# Side-chain swaps in a minibinder against a Poribacteria sorting domain protein

The target is the secretion system C-terminal sorting domain-containing protein from Poribacteria bacterium.

Target sequence: MGLFYERLLAQTQLLANYPNPFNSETWIPFKLAQDSIVTARIYDVTGKQIRIIELGHIAAGNYVESSKAIYWDGRTQDGEQVSSGTYFYQIEAGDYTETRKMVILK

Starting minibinder, 73 residues: QRRRLSRRELRRIMRRAARRLARRFRFTDDPDQEEAFQVMLMAEAYRLGLEEDEIDVEFVERLASRLWAELRQ

Co-folded model of the target and the binder:
């Protein structure tokens, strides 16, 4: 009862992308417990890195709304649209790392 | 001289290794997390430029154990 009035113990956390599945674009939300250099990487099922999104040094906070979450337009680093299928997004924030699955249906 | 593994062959080997590691280390019951770990192992092996004869299940298990231990720090 009183615990939920306590200040939230912030933890860095990668959240589920939305929409998922998606056909053209998705947002990758995360929570950041402390100021960090943040990088997102996207991999295909073979483990090939197809995109890197570097946010640089950003402040602790919640990056959940579409105006703040990481945006991915479904394109490789070279600008080519990826095909339907399963992909994986990894966040790196300081020593924190986590990877989650997402699905493209076109 | 040994041949490089195709991506398909590498995927098959890594999938088998990831299943064995999931049971041994009990790192997750979530199949999506298991698949993500498999993909990250593939990414690391690819980055290292490993040849066909450099990749067997025991080598992958040692690599995965090191990566897992480093990620938990």
């Amino acid at each position: 009862m009183g615990l939920f009035y306590e200040r939230l113990l912030a933890q860095t956390q990668l959240l589920a992308n939305y929409p998922n599945p998606f056909n053209s674009e998705t947002w990758i939300p995360f929570k950041l417990a402390q100021d960090s250099i943040v990088t997102a990487r996207i991999y295909d099922v073979t483990g090939k890195q197809i995109r890197i999104i570097e946010l640089g040094h950003i402040a602790a906070g919640n990056y959940v709304e579409s105006s703040k979450a990481i945006y991915w337009d479904g394109r490789t680093q070279d600008g080519e649209q990826v095909s339907s299928g399963t992909y994986f997004y990894q966040i790196e924030a300081g020593d924190y790392t986590e990877t989650r699955k997402m699905v493209i249906l076109k | 001289q040994r041949r490089r593994l195709s991506r398909r062959e590498l995927r098959r080997i890594m999938r088998r290794a990831a299943r064995r590691l999931a049971r041994r280390f009990r790192f997750t019951d979530d199949p999506d997390q298991e698949e993500a770990f498999q993909v990250m192992l593939m990414a690391e092996a690819y980055r290292l430029g490993l040849e066909e004869d450099e990749i067997d299940v025991e080598f992958v298990e040692r690599l995965a154990s090191r990566l897992w231990a480093e990620l938990r720090q």

The target site combines strands and loops. The strands carry aromatic Y43 and F88, polar Q90, T97 and T99, and positively charged K101, while one loop runs through D44, V45, T46, G47 and K48.

All structures and binding effects here come from computation, not measurement. Each design is built on the best one so far, called the baseline, and compared with it. The first baseline is the starting minibinder, which cannot be placed reliably on the target.

## M40L/E44A

If M40L/E44A is introduced into the binder, binding is predicted to weaken. These helix 2 swaps replace a flexible methionine with a branched leucine and remove a negative charge. Neither version has a dependable pose, so contacts cannot explain the loss.

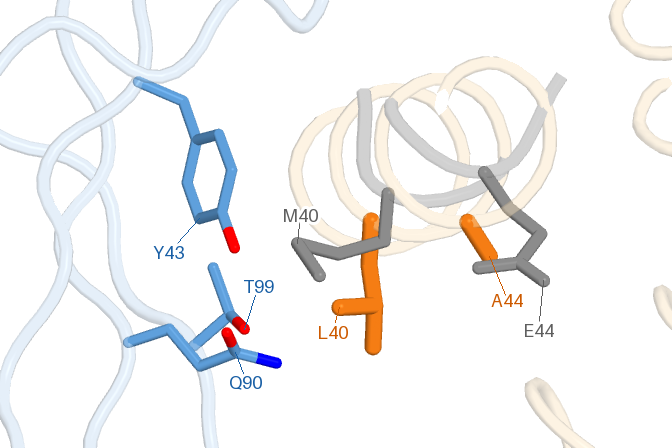
Binder swaps M40L/E44A near target Y43, Q90 and T99, with old side chains gray, new ones orange and target residues blue. In every panel, a dashed line is a polar contact in that particular model; the description keeps to bonds found in a majority of the models.

## R26G

With R26G, predicted affinity stays about the same. Glycine removes a charge from a binder loop and allows more backbone freedom, but placement remains uncertain and the swap is not kept.

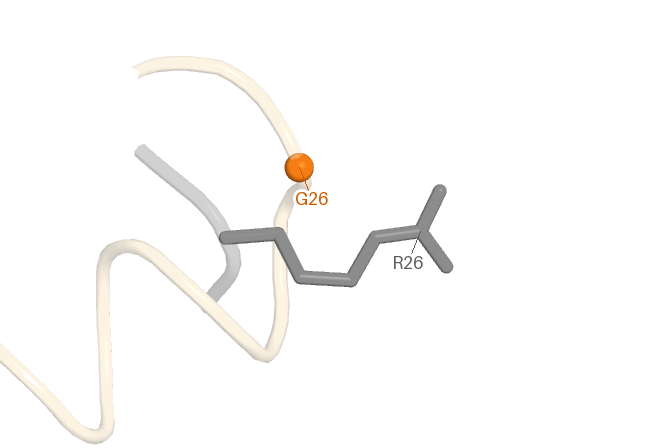
Binder swap R26G, with no target residue near enough to draw.

## M14I/L71R

The M14I/L71R variant is predicted to bind better and becomes the baseline. A credible pose now appears, with binder helix 2 against the target. Yet neither I14 in helix 1 nor R71 in helix 3 touches the target consistently. The benefit may be indirect, perhaps through how the helices sit together, and neither swap can be credited alone.

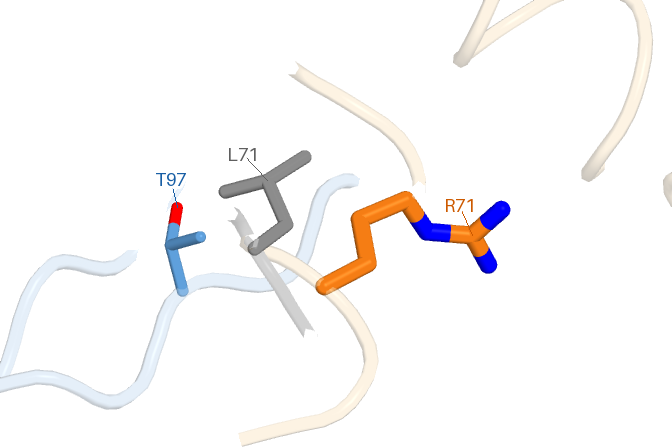
Binder swap L71R with target T97.

## V39M/Q73N

Computationally, the binder carrying V39M/Q73N compares very unfavorably with the baseline. Binder V39 rests against target V45 and F88, while Q73 has no lasting contact. After the swaps, the pose is uncertain. Methionine may be too long for a hydrophobic spot that suits valine, though its effect is not isolated.

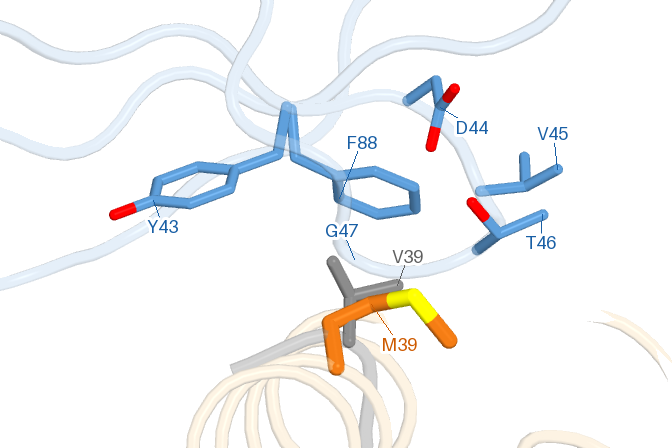
Binder swap V39M, overlaid on the earlier pose, with target Y43, V45 and F88.

## D32Q/M42L

If D32Q/M42L is introduced, binding is expected to weaken greatly. Binder D32 forms a salt bridge with target K101, whereas binder M42 only grazes target T46 and G47. The variant has no settled placement. Losing the negative charge is a plausible cause, but the leucine could contribute.

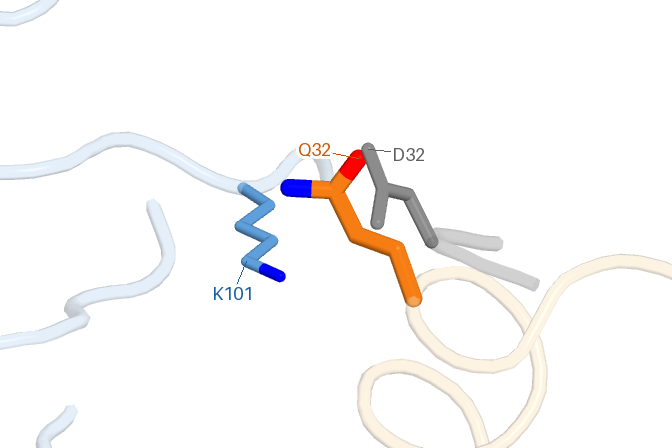
Binder swap D32Q, overlaid on the earlier pose, beside target K101.

## D32L

With D32L, predicted affinity falls sharply. This time binder position 32 changes alone, and the pose again becomes unreliable. Leucine roughly resembles aspartate in shape but cannot form a salt bridge with target K101, which suggests that the charge matters.

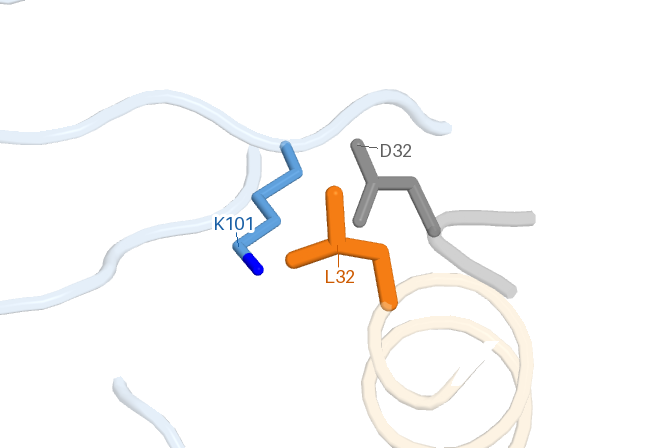
Binder swap D32L, overlaid on the earlier pose, beside target K101.

## Y46F

The Y46F variant is predicted to bind about as well as the baseline. Neither ring at binder position 46 holds a steady target contact here, which may be why removing the hydroxyl matters little. Tyrosine stays.

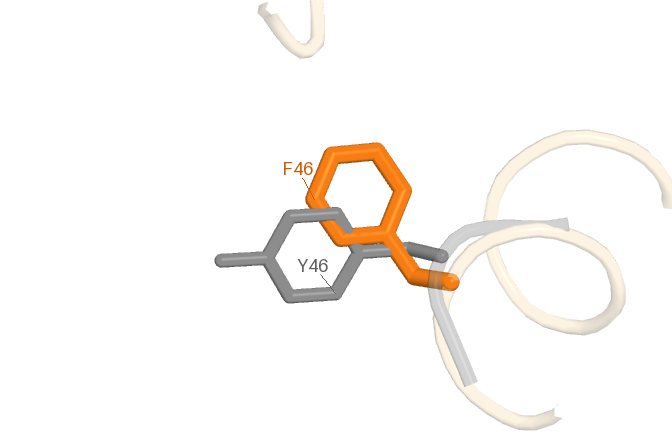
Binder swap Y46F, with no target residue close enough to show.

## A43V

Computationally, the binder carrying A43V binds less well than the baseline. Binder A43 sets its methyl group against target Y43 and G47, and with valine no clear pose emerges. Because glycine lets a helix approach closely, there may be little room for branching.

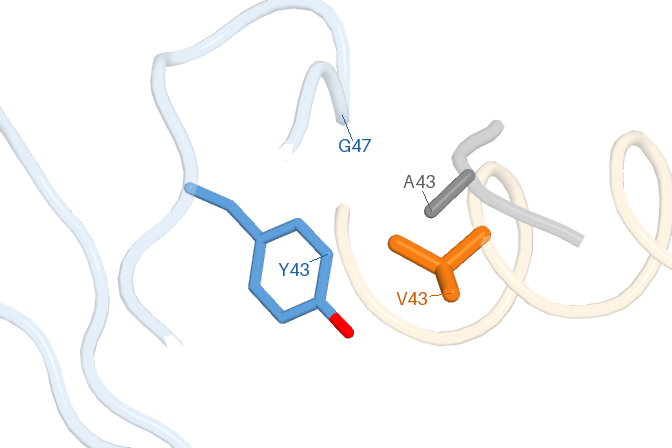
Binder swap A43V with target Y43 and G47.

## E35F

If E35F is introduced, modelled binding weakens severely. Binder E35 both lies against target F88 and forms a salt bridge with target K101. Phenylalanine could in principle pack with the target's ring, but the variant cannot be placed reliably. Added hydrophobic surface apparently does not replace the charge pair.

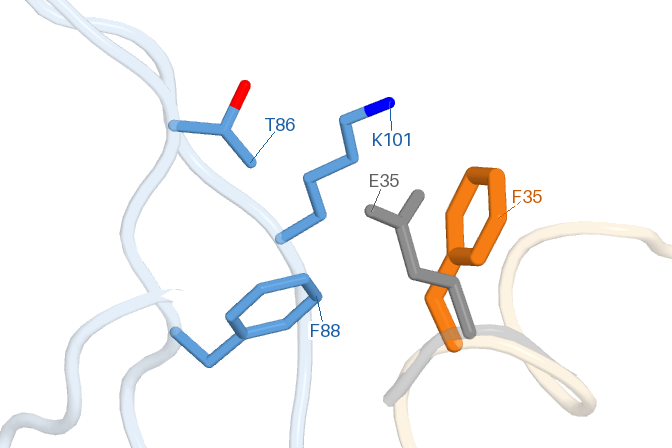
Binder swap E35F, overlaid on the earlier pose, with target T86, F88 and K101.

## D32K/V39E

With D32K/V39E, affinity is expected to drop steeply. In the baseline pose, these swaps would put a positive charge beside target K101 and a negative one against hydrophobic target V45 and F88. Either mismatch could explain why the variant has no dependable pose.

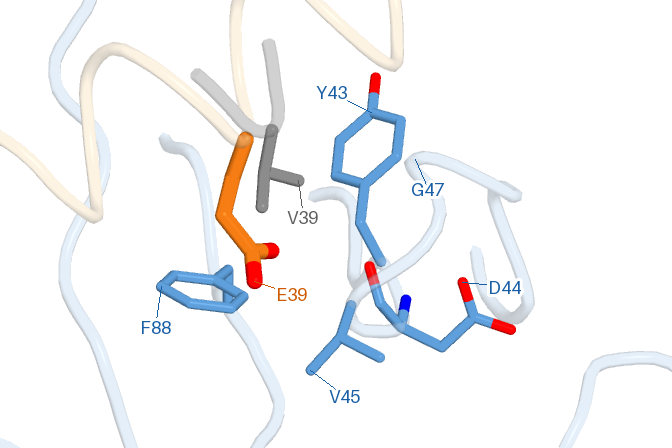
Binder swap V39E, overlaid on the earlier pose, with target D44, V45 and F88.

## A36Y/A43L

The A36Y/A43L variant is predicted to bind far worse. Binder A36 nestles against target F88 and T99, and binder A43 against target Y43 and G47. Enlarging both leaves placement uncertain, possibly because the side chains hold the helix away from the surface.

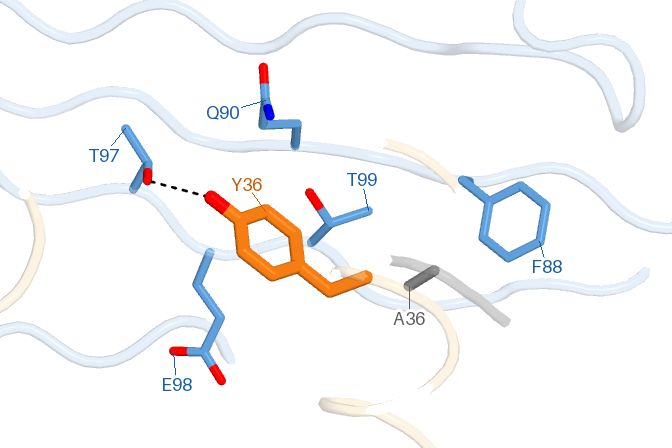
Binder swap A36Y with target F88, Q90 and T99.

## M40F

Computationally, the binder carrying M40F compares unfavorably with the baseline. Binder M40 fits among target Y43, Q90 and T99, while the phenylalanine version has no convincing pose. A flexible chain may follow this surface better than a rigid ring. The earlier M40L/E44A result is compatible with that reading, although it involves another swap and a different baseline.

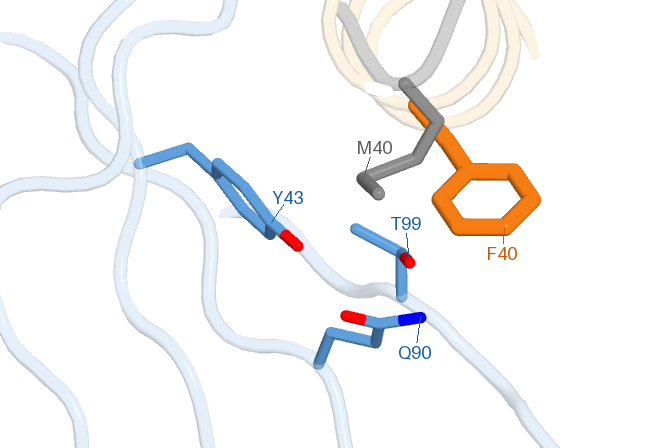
Binder swap M40F with target Y43, Q90 and T99.

## A36W

If A36W is introduced, binding is predicted to weaken greatly. The largest side chain replaces the methyl that meets target F88 and T99, and the pose is no longer well defined. Crowding is the likely reason.

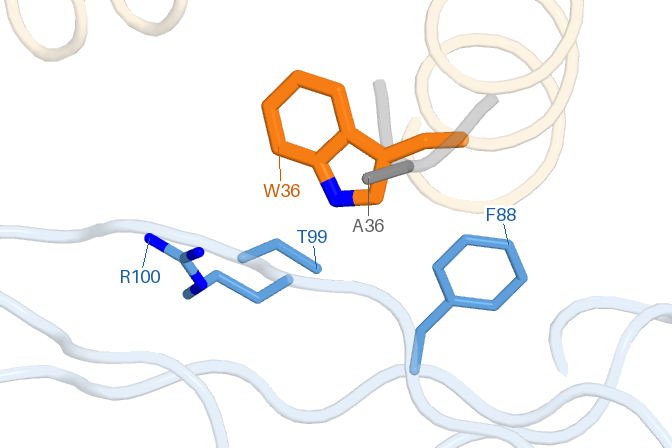
Binder swap A36W with target F88, T99 and R100.

## R7M/A43E

With R7M/A43E, predicted affinity roughly stays put, but the binder adopts a different pose. Binder position 7 goes from brushing target T46 to brushing target N20. Where binder A43 meets target Y43 and G47, the new E43 lies against target Y18 and hydrogen-bonds with target S66, including its backbone.

A similar outcome can therefore hide a different interface, and it does not show that glutamate fits the original spot. Neither swap is kept.

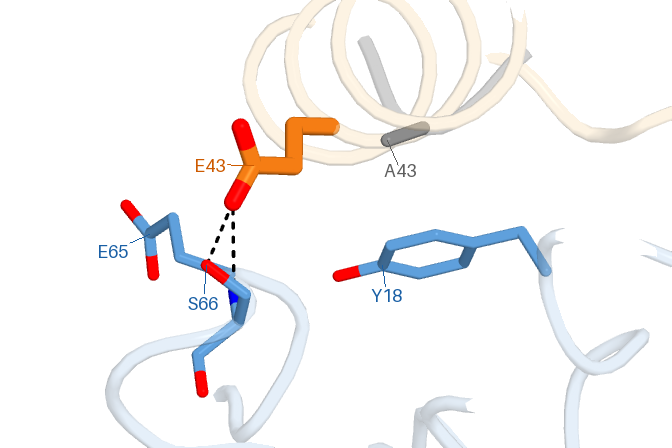
Binder swap A43E, with the old binder overlaid on the new pose, near target Y18, E65 and S66.

## E35T

The E35T variant is predicted to bind much worse. Threonine is short and neutral, poorly equipped to reproduce glutamate's packing with target F88 or its salt bridge to target K101, and placement becomes doubtful. Together with E35F, this suggests that the position needs its negative charge.

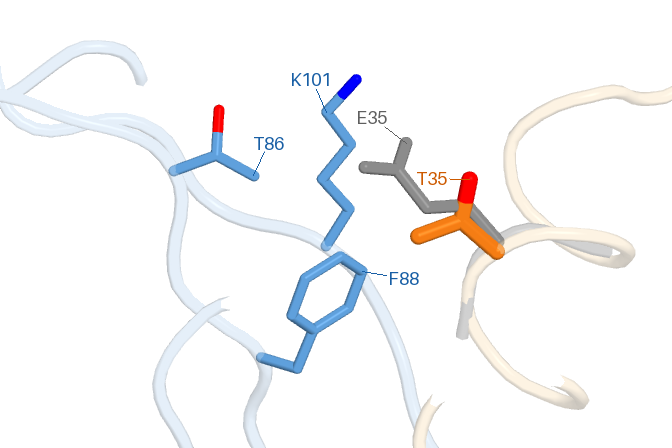
Binder swap E35T, overlaid on the earlier pose, with target T86, F88 and K101.

## A43L/E70Q

Computationally, the binder carrying A43L/E70Q fares far worse than the baseline and lacks a reliable pose. Binder E70, in helix 3, only skims target D95, whereas binder A43 sits against target Y43 and G47. Leucine's bulk is the likelier cause, though the effects are not separated.

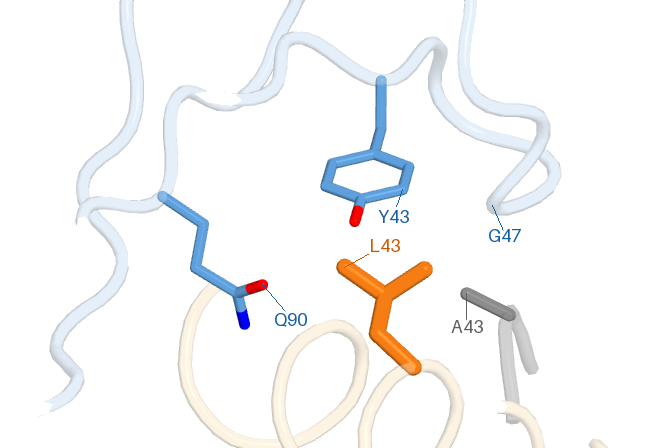
Binder swap A43L with target Y43, G47 and Q90.

## M42L/A43I

If M42L/A43I is introduced, modelled binding weakens sharply. No trustworthy pose remains to compare with binder M42's light touch on target T46 and G47, or binder A43's fit against target Y43 and G47. Isoleucine may crowd position 43, as valine seems to, but M42L may share the blame.

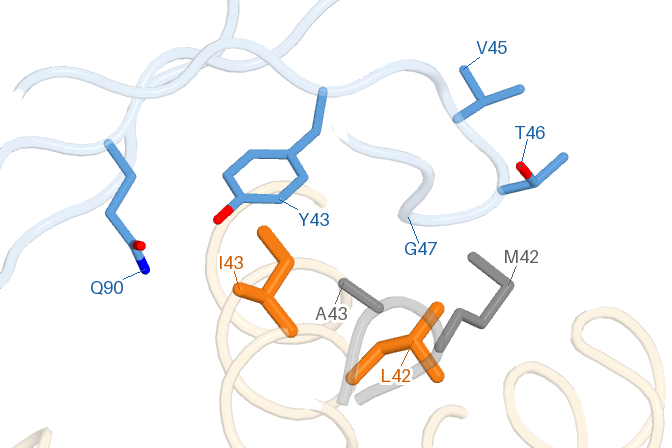
Binder swaps M42L/A43I with target Y43, T46 and G47.

## M42H

With M42H, predicted affinity rises greatly, and this design becomes the baseline. Methionine only grazes target T46 and G47, but histidine packs against T46. Its compact, polar ring may better suit that partly polar loop. Contacts also appear elsewhere: binder R24 meets target T97, and binder E52 forms a salt bridge with target K48. The gain may thus reflect better seating of the whole binder.

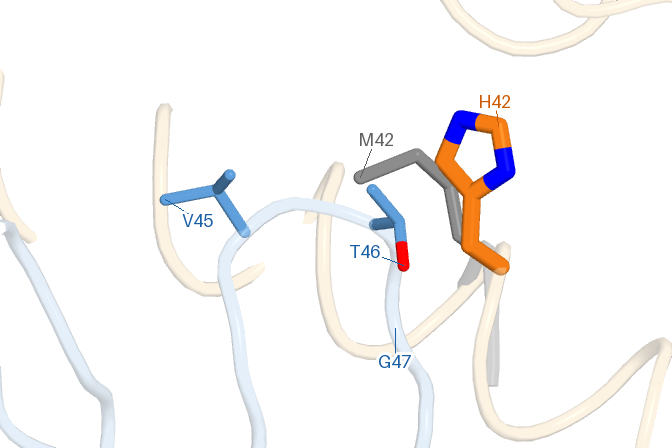
Binder swap M42H with target V45, T46 and G47.

## A36Y

The A36Y variant is predicted to bind far worse than the new baseline. Alanine's fit against target F88 and T99 gives way to an uncertain pose. Tyrosine is damaging here without A43L and, like tryptophan, is probably too large.

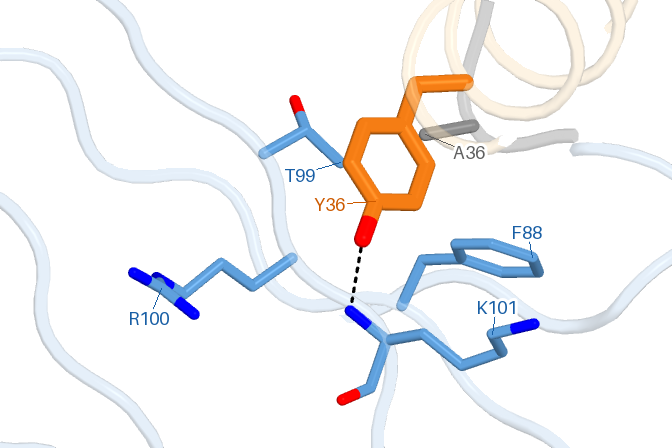
Binder swap A36Y with target F88, T99, R100 and K101.

## The resulting binder

The best design carries M14I/M42H/L71R. It has a confidently modelled interface and is predicted to bind far better than the start.

Final sequence: QRRRLSRRELRRIIRRAARRLARRFRFTDDPDQEEAFQVMLHAEAYRLGLEEDEIDVEFVERLASRLWAERRQ

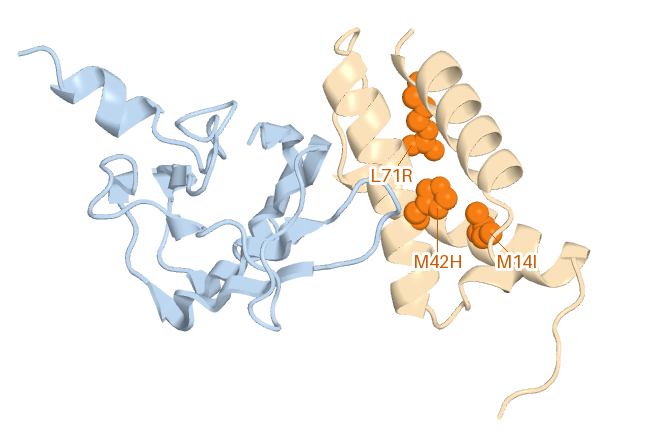
The whole final complex, with the target pale blue, the binder pale orange and the side chains changed by M14I/M42H/L71R as orange spheres.

## What this target wants from a binder

The predictions favor an interface carried by binder helix 2. Acidic D32 and E35 pair with target K101. Small A36 and A43 appear to let the helix lie close, while compact V39 and flexible M40 cover the surface around target V45, F88 and Y43. At binder position 42, histidine is favored against target T46.

Around this core in the final model, binder R24 meets target T97, binder Q33 hydrogen-bonds to the backbone of target T99, binder Y46 now rests on target G47 and K48, and binder E52 pairs with that same lysine. The predictions also favor keeping binder I14 and R71 together, although contacts do not explain their benefit.

For this pose, they argue against removing the negative charge at binder position 32 or 35, enlarging either alanine, or putting phenylalanine at 40. Longer or charged residues at 39 also look unfavorable, though that evidence comes only from paired swaps.